Nanobody designs against a bacterial cytoplasmic protein

Target, a bacterial cytoplasmic protein: MEQTTNKYGNQYLELAHKASSSHKTEILTTDLCGCFYCEQTFLPSEIEEWIEEKIGETAICPKCGIDSVLSSKFPITDKLFLDKMNKYWF

Starting nanobody, numbered sequentially along the chain: QVQLQESGGGLVQAGGSLRLSCTTSGFTRINYVISWFRQAPGEEREFVGAIANIGGKTDYADSVKGRFTISRDNAKNTFYLQMNSLKTEDTAVYYCAKADGPRIRYDEDDYDYWGQGTQVTVSS

Predicted starting complex, target first:
């Protein structure tokens, strides 16, 4: 039943979520971003809004408006990764 | 800063109803969960129910399913806990709490922000 879904375990999905906040420097220095809510990719330059945190700033997805943005440090071009993140978190 | 404040507690007869409010301010994240917990004297704080901000998904503890309902009023920055068919076992201090992230959490340690609590007393 889950043989095709064993890639990207829960610990990795948790790690990725922790990297989706307070990450402005990482986001501004990456070549591509992905959103694990709407599962679209976009350039860092398309980001128009940031949430101010106590330390750092968190990107808001320019496509759907949700604060679930990751840099290409994670496999954001792999549909399986975004699907698993979406199902695990939403 | 993030603030939550409960209100609406009080004394109510068994079988009655009560609506609690959780007024919120200072939220910066879009992905978060609001939950209600309760604590009776001498007991651990226990999960009552939660609502996810994105998508509106709710879940409830088995002991309150069908009797309690969480709702929200975005214009008032307020979440509600409607409690119907109250039992003496529902007597507790009720807390609202917030966790960042979209997934409902059931452990009180996963919630970062808490209100002060409001007392609910159900008399027989």
């Amino acid at each position: 039943m889950e043989q095709t879904t064993n890639k990207y375990g829960n610990q990795y999905l948790e790690l990725a979520h922790k990297a989706s906040s307070s990450h402005k420097t990482e986001i501004l220095t990456t070549d591509l971003c992905g959103c694990f809510y709407c599962e679209q990719t976009f350039l860092p330059s398309e980001i128009e809004e940031w949430i101010e945190e106590k330390i750092g700033e968190t990107a808001i997805c320019p496509k759907c408006g949700i604060d679930s943005v990751l840099s290409s440090k994670f496999p954001i071009t792999d549909k399986l990764f975004l699907d698993k993140m979406n199902k695990y978190w939403f | 800063q993030v603030q939550l404040q409960e209100s609406g507690g009080g004394l109510v007869q068994a079988g009655g109803s009560l609506r609690l409010s959780c007024t919120t301010s200072g939220f910066t994240r879009i992905n978060y969960v609001i939950s209600w917990f309760r604590q009776a004297p001498g007991e651990e704080r226990e999960f009552v129910g939660a609502i996810a901000n994105i998508g509106g998904k709710t879940d409830y503890a088995d002991s309150v399913k069908g009797r309690f309902t969480i709702s929200r009023d975005n214009a008032k920055n307020t979440f509600y806990l409607q409690m119907n068919s109250l039992k003496t076992e529902d007597t507790a201090v009720y807390y609202c709490a917030k966790a960042d992230g979209p997934r409902i959490r059931y452990d009180e340690d996963d919630y970062d922000y808490w209100g002060q609590g409001t007392q609910v007393t159900v008399s027989s």

All structures and outcomes described here were computed by structure prediction, and binding was never measured.

Design 1. R103Y replaced a CDR3 arginine that hydrogen-bonded to target Y88 and lay against both Y88 and W89. Predicted affinity decreased sharply, and the nanobody could not be placed reliably. A tyrosine ring probably could not mimic arginine's long, flexible chain and charged tip. The starting sequence remained the working design.

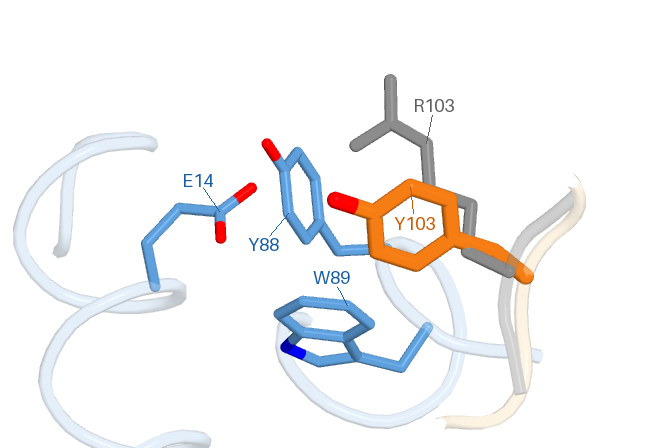
R103Y on the earlier pose, with the old side chain gray, the new one orange, and target E14, Y88 and W89 blue. These views use one predicted model apiece and draw its polar contacts as dashes; only those that persist from model to model count as bonds in the text.

Design 2. G101D added a side chain to a CDR3 glycine that only grazed target H17. Predicted affinity increased, making this the working design. D101 rested against target H17 and W89, and covering these rings may explain the gain. In CDR1, R29 gained contact with target I51 and D67, and N31 added a hydrogen bond to the D67 backbone, although I30 lost touch with I51.

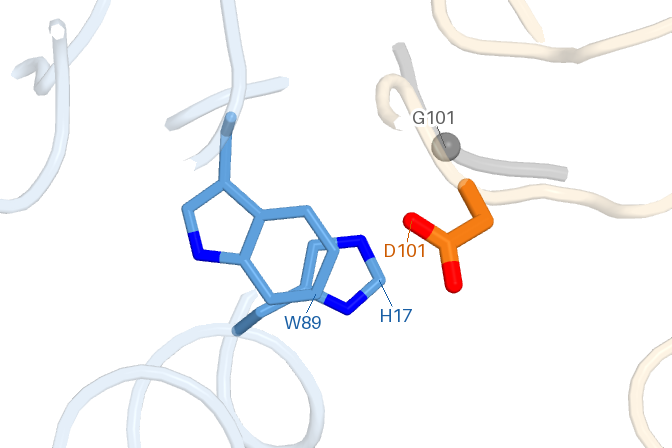
G101D beside target H17 and W89.

Design 3. P102H changed the CDR3 proline nestled against target H17, W89 and F90. The result was a large decrease in predicted affinity, with no dependable binding pose. Among the binder residues then surrounding it, histidine may have lacked room.

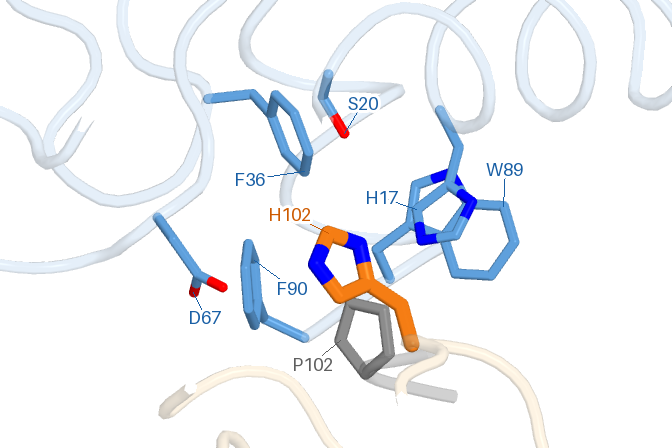
P102H among target H17, D67, W89 and F90.

Design 4. R103I exchanged the arginine that lay along target Y88 and W89 and now hydrogen-bonded to the Y88 backbone. Predicted affinity decreased steeply, and the complex became uncertain. Isoleucine's side chain cannot donate that bond, and hydrophobic contact alone was apparently insufficient.

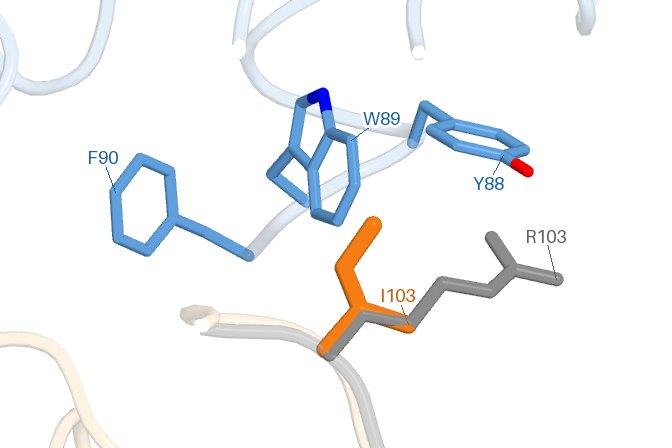
R103I on the earlier pose, near target Y88, W89 and F90.

Design 5. P102G removed the proline ring from between target H17, W89 and F90. Predicted affinity was essentially unchanged, and the working design kept proline. G102 only brushed W89, while binder N31 lost packing and some hydrogen bonding with target D67. The contacts did not explain why these losses cost so little.

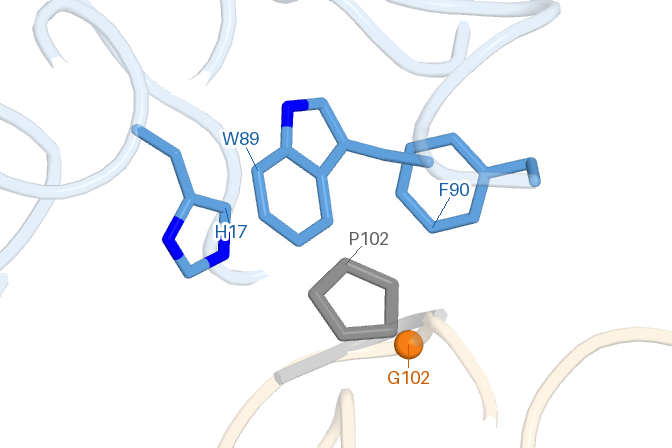
P102G beside target H17, W89 and F90.

Design 6. P102Y put a large aromatic residue in place of the same proline, next to target H17, W89 and F90. The swap greatly decreased predicted affinity and left no trustworthy pose. Since glycine had been tolerated, crowding was a likelier cause than the loss of proline itself.

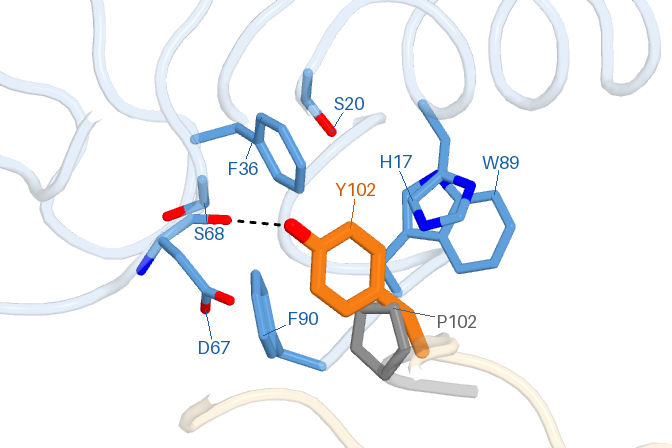
P102Y among target H17, F36, D67, W89 and F90.

Design 7. R29Y replaced a CDR1 arginine that formed salt bridges with target E53 and D67 and leaned on I51 and D67. A large decrease in predicted affinity followed, without a reliable placement. Neutral tyrosine presumably could not compensate for the lost pairing with this acidic patch.

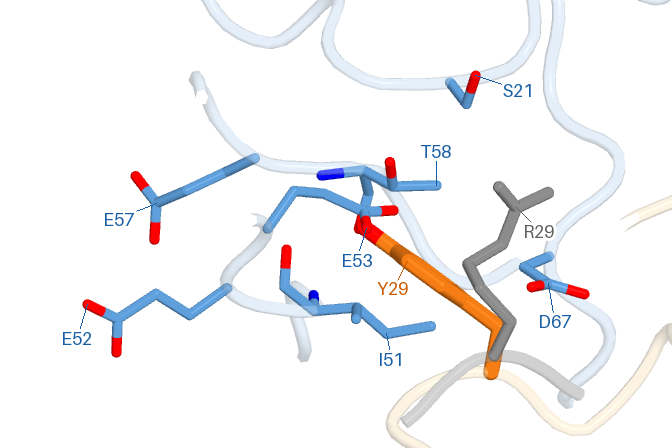
R29Y on the earlier pose, near target I51, E53 and D67.

Design 8. I30S changed the CDR1 isoleucine that sat against target I60, I66 and D67 and hydrogen-bonded to D67 through its own backbone. Predicted affinity decreased heavily, and the pose was unresolved. Small, polar serine probably left the target's isoleucines without a hydrophobic partner.

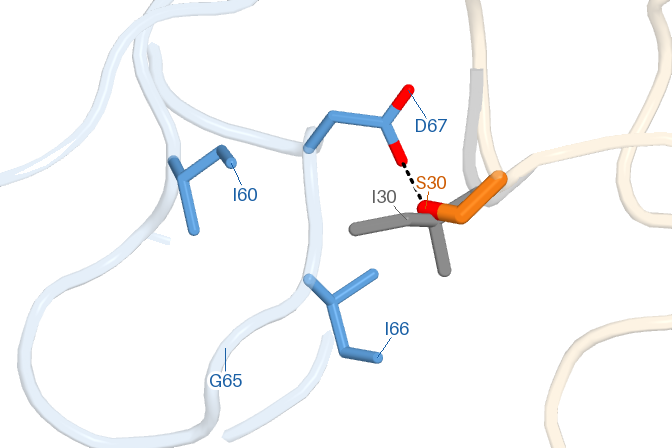
I30S beside target I60, G65, I66 and D67.

Design 9. N31R lengthened a CDR1 residue that touched target D67 and F90 and hydrogen-bonded to D67 through both backbone and side chain. Predicted affinity showed a steep decrease, and no convincing complex emerged. Although its charge complements D67, arginine was probably too bulky for this site.

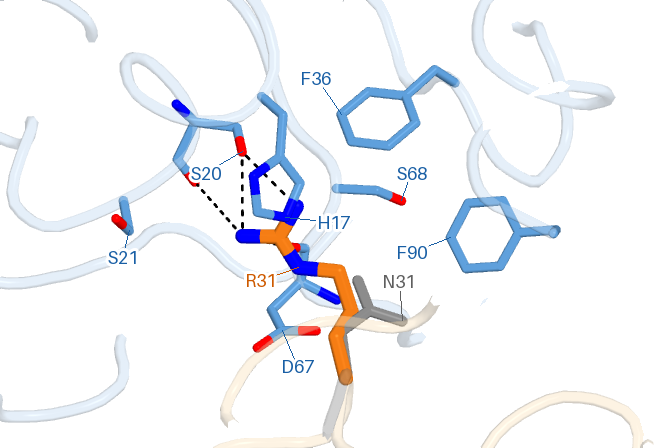
N31R among target H17, F36, D67 and F90.

Design 10. R103M put a flexible, uncharged chain where arginine met target Y88 and W89 and bonded to the Y88 backbone. This sharply decreased predicted affinity and left the placement in doubt. Methionine retains much of arginine's reach, which suggested that the charged, hydrogen-bonding tip mattered.

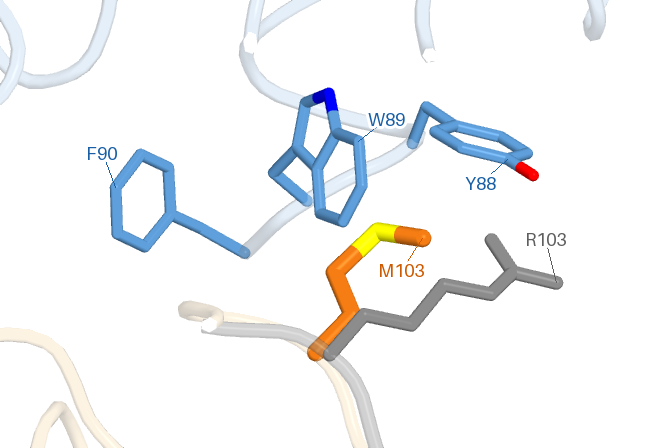
R103M on the earlier pose, near target Y88, W89 and F90.

Design 11. R103Y again replaced the arginine lying on target Y88 and W89, this time with D101 in the binder. The decrease in predicted affinity was again large, with no settled pose. The contacts added by D101 evidently did not make the arginine dispensable.

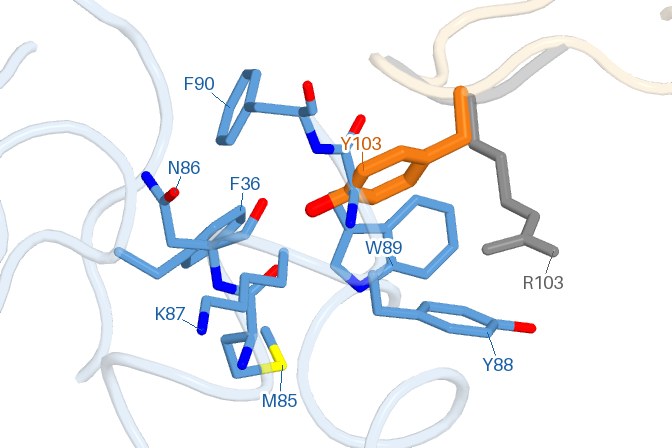
R103Y on the earlier pose, near target K87, Y88, W89 and F90.

Design 12. R29E/P102N/R103I altered the arginine paired with target E53 and D67, the proline against H17, W89 and F90, and the arginine on Y88 and W89. Predicted affinity decreased greatly, and the binding arrangement was unclear. Glutamate may have been repelled by the acidic patch, but R103I had been very damaging alone, so the other swaps could not be judged.

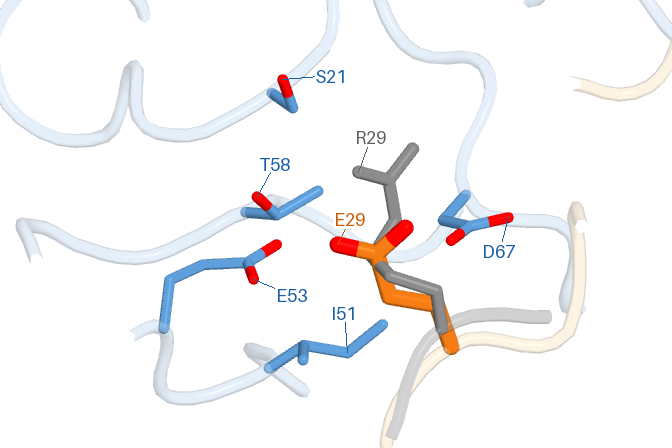
R29E on the earlier pose, near target I51, E53 and D67.

Design 13. R29H substituted histidine for the arginine that bridged target E53 and D67 beside I51. Predicted affinity underwent a large decrease, with no credible pose. Histidine is shorter and mostly uncharged at neutral pH, so it probably could not sustain the salt bridges.

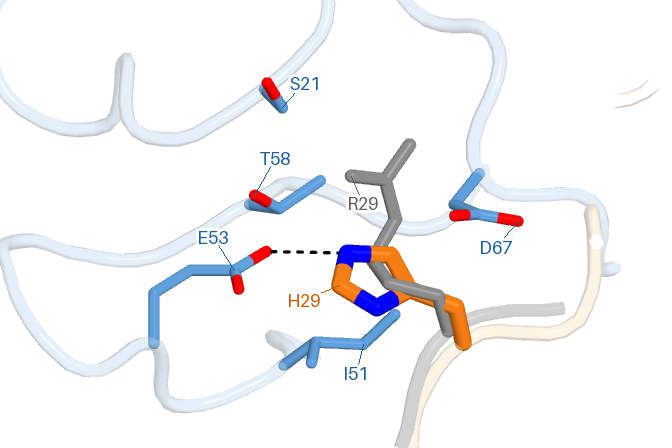
R29H beside target I51, E53 and D67.

Design 14. N31G removed a side chain that hydrogen-bonded to target D67 and touched D67 and F90. Predicted affinity increased, and the swap joined G101D in the working design. G31 kept only its backbone hydrogen bond to D67. The contacts alone did not explain the gain, but glycine may have eased crowding or backbone strain, consistent with the poor result for arginine here.

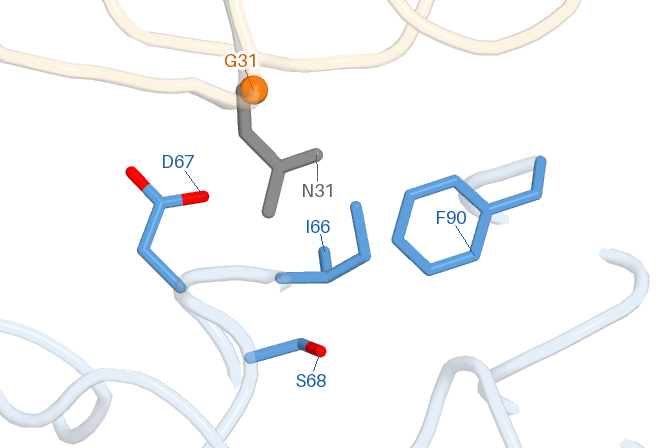
N31G beside target I66, D67, S68 and F90.

Design 15. D101P replaced the CDR3 aspartate, which by then rested only on target W89. Predicted affinity decreased, so aspartate stayed. P101 touched target H17 and W89, but neighboring P102 lost those same contacts. Binder R29 gained a hydrogen bond to the target D67 backbone, and I30 regained target I51. Adjacent prolines may have stiffened CDR3 into a less suitable shape.

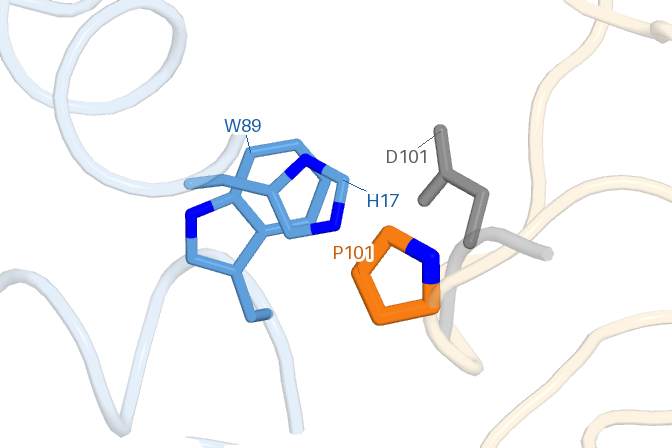
D101P beside target H17 and W89.

Design 16. I30V shortened the isoleucine lying against target I60, I66 and D67. The swap decreased predicted affinity and was not kept. V30 preserved the backbone hydrogen bond and the contacts with I66 and D67 but no longer reached I60. Alongside the heavier loss with serine, this suggested that both hydrophobicity and length counted.

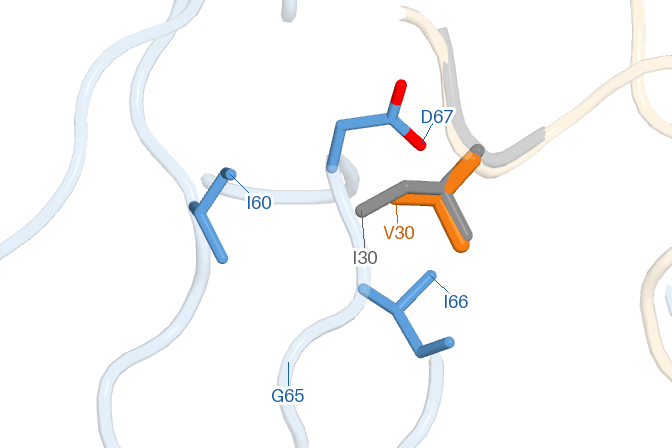
I30V beside target I60, G65, I66 and D67.

Design 17. R29K put lysine in place of the arginine that touched target I51 and paired with E53 and D67. Despite the conserved charge, predicted affinity decreased sharply and the nanobody had no reliable position. Arginine's broad guanidinium group could probably span the acidic residues in a way that lysine's amine could not.

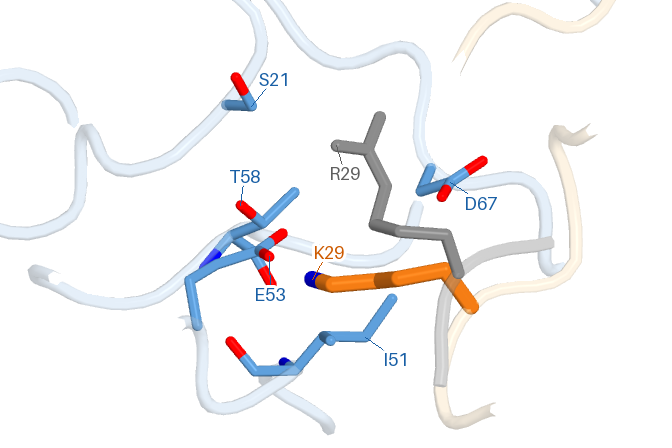
R29K on the earlier pose, near target I51, E53 and D67.

Design 18. R105T replaced a CDR3 arginine that formed a salt bridge with target E14 and leaned on W89. Predicted affinity decreased, and R105 was retained. T105 made no lasting target contact, binder D101 lost W89, and the hydrogen bond from R103 shifted from the backbone of target Y88 to its side chain. Threonine probably lacked both the reach and the charge to hold E14.

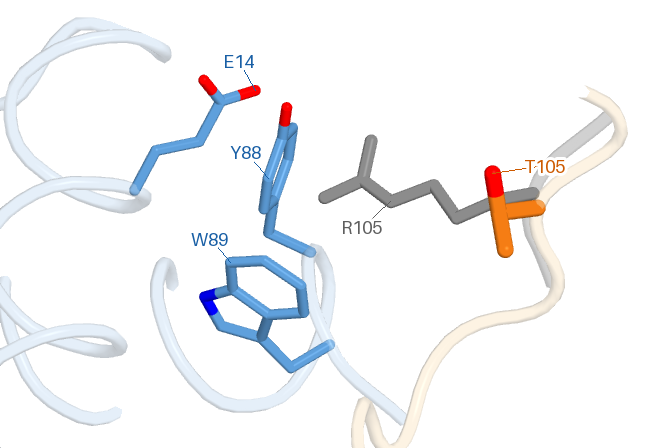
R105T near target E14, Y88 and W89.

Design 19. I54V/G55K/P102H changed a CDR2 isoleucine lying on target Y37, I66 and F90, the adjacent glycine, which had no persistent target contact, and the proline against H17, W89 and F90. Predicted affinity increased, and this became the working design. V54 kept the isoleucine's partners, while K55 lay against target Y37 and F90. H102 hydrogen-bonded to target H17 and to the side chain and backbone of D67, and it touched D67, W89 and F90. Binder I30 lost its packing against D67, and D101 lost W89. Histidine had fared badly in design 3, when binder N31 also engaged D67, so N31G may have made room for it. The CDR2 swaps could also have been responsible, and no design separated these effects.

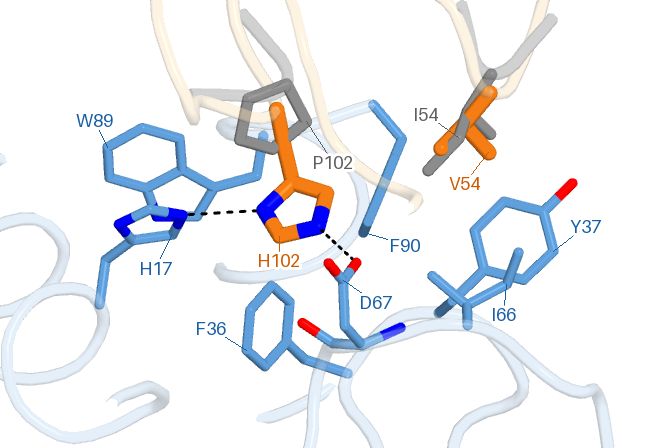
P102H and I54V among target H17, Y37, I66, D67, W89 and F90.

The best overall was design 19, which carried N31G/I54V/G55K/G101D/P102H and showed a large increase in predicted affinity over the start, with a confidently modelled interface.

Its sequence: QVQLQESGGGLVQAGGSLRLSCTTSGFTRIGYVISWFRQAPGEEREFVGAIANVKGKTDYADSVKGRFTISRDNAKNTFYLQMNSLKTEDTAVYYCAKADDHRIRYDEDDYDYWGQGTQVTVSS

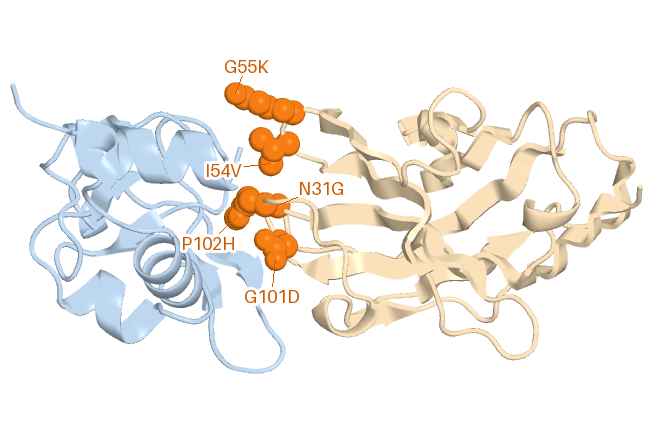
The whole final complex, with the target pale blue, the binder pale orange and the side chains that differ from the start as orange spheres.

The predictions favored a binder that surrounded target D67 and covered the aromatic stretch from Y88 to F90. In CDR1, that meant arginine at 29 for target E53 and D67, isoleucine at 30 for I60 and I66, and glycine at 31, with the backbones of 30 and 31 bonding to D67. In CDR3, they favored arginine at 103 for target Y88 and W89, arginine at 105 for E14, and aspartate over glycine or proline at 101. Histidine at 102 was favored only in the company of G31, V54 and K55, the latter pair covering target Y37 and F90. The swaps to avoid were those replacing these arginines, even R29 with lysine, shortening I30, adding bulk at 31, or placing an aromatic ring at 102 alone while N31 remained. Binder D100 ended up near target E53, a possible charge repulsion that no design tested.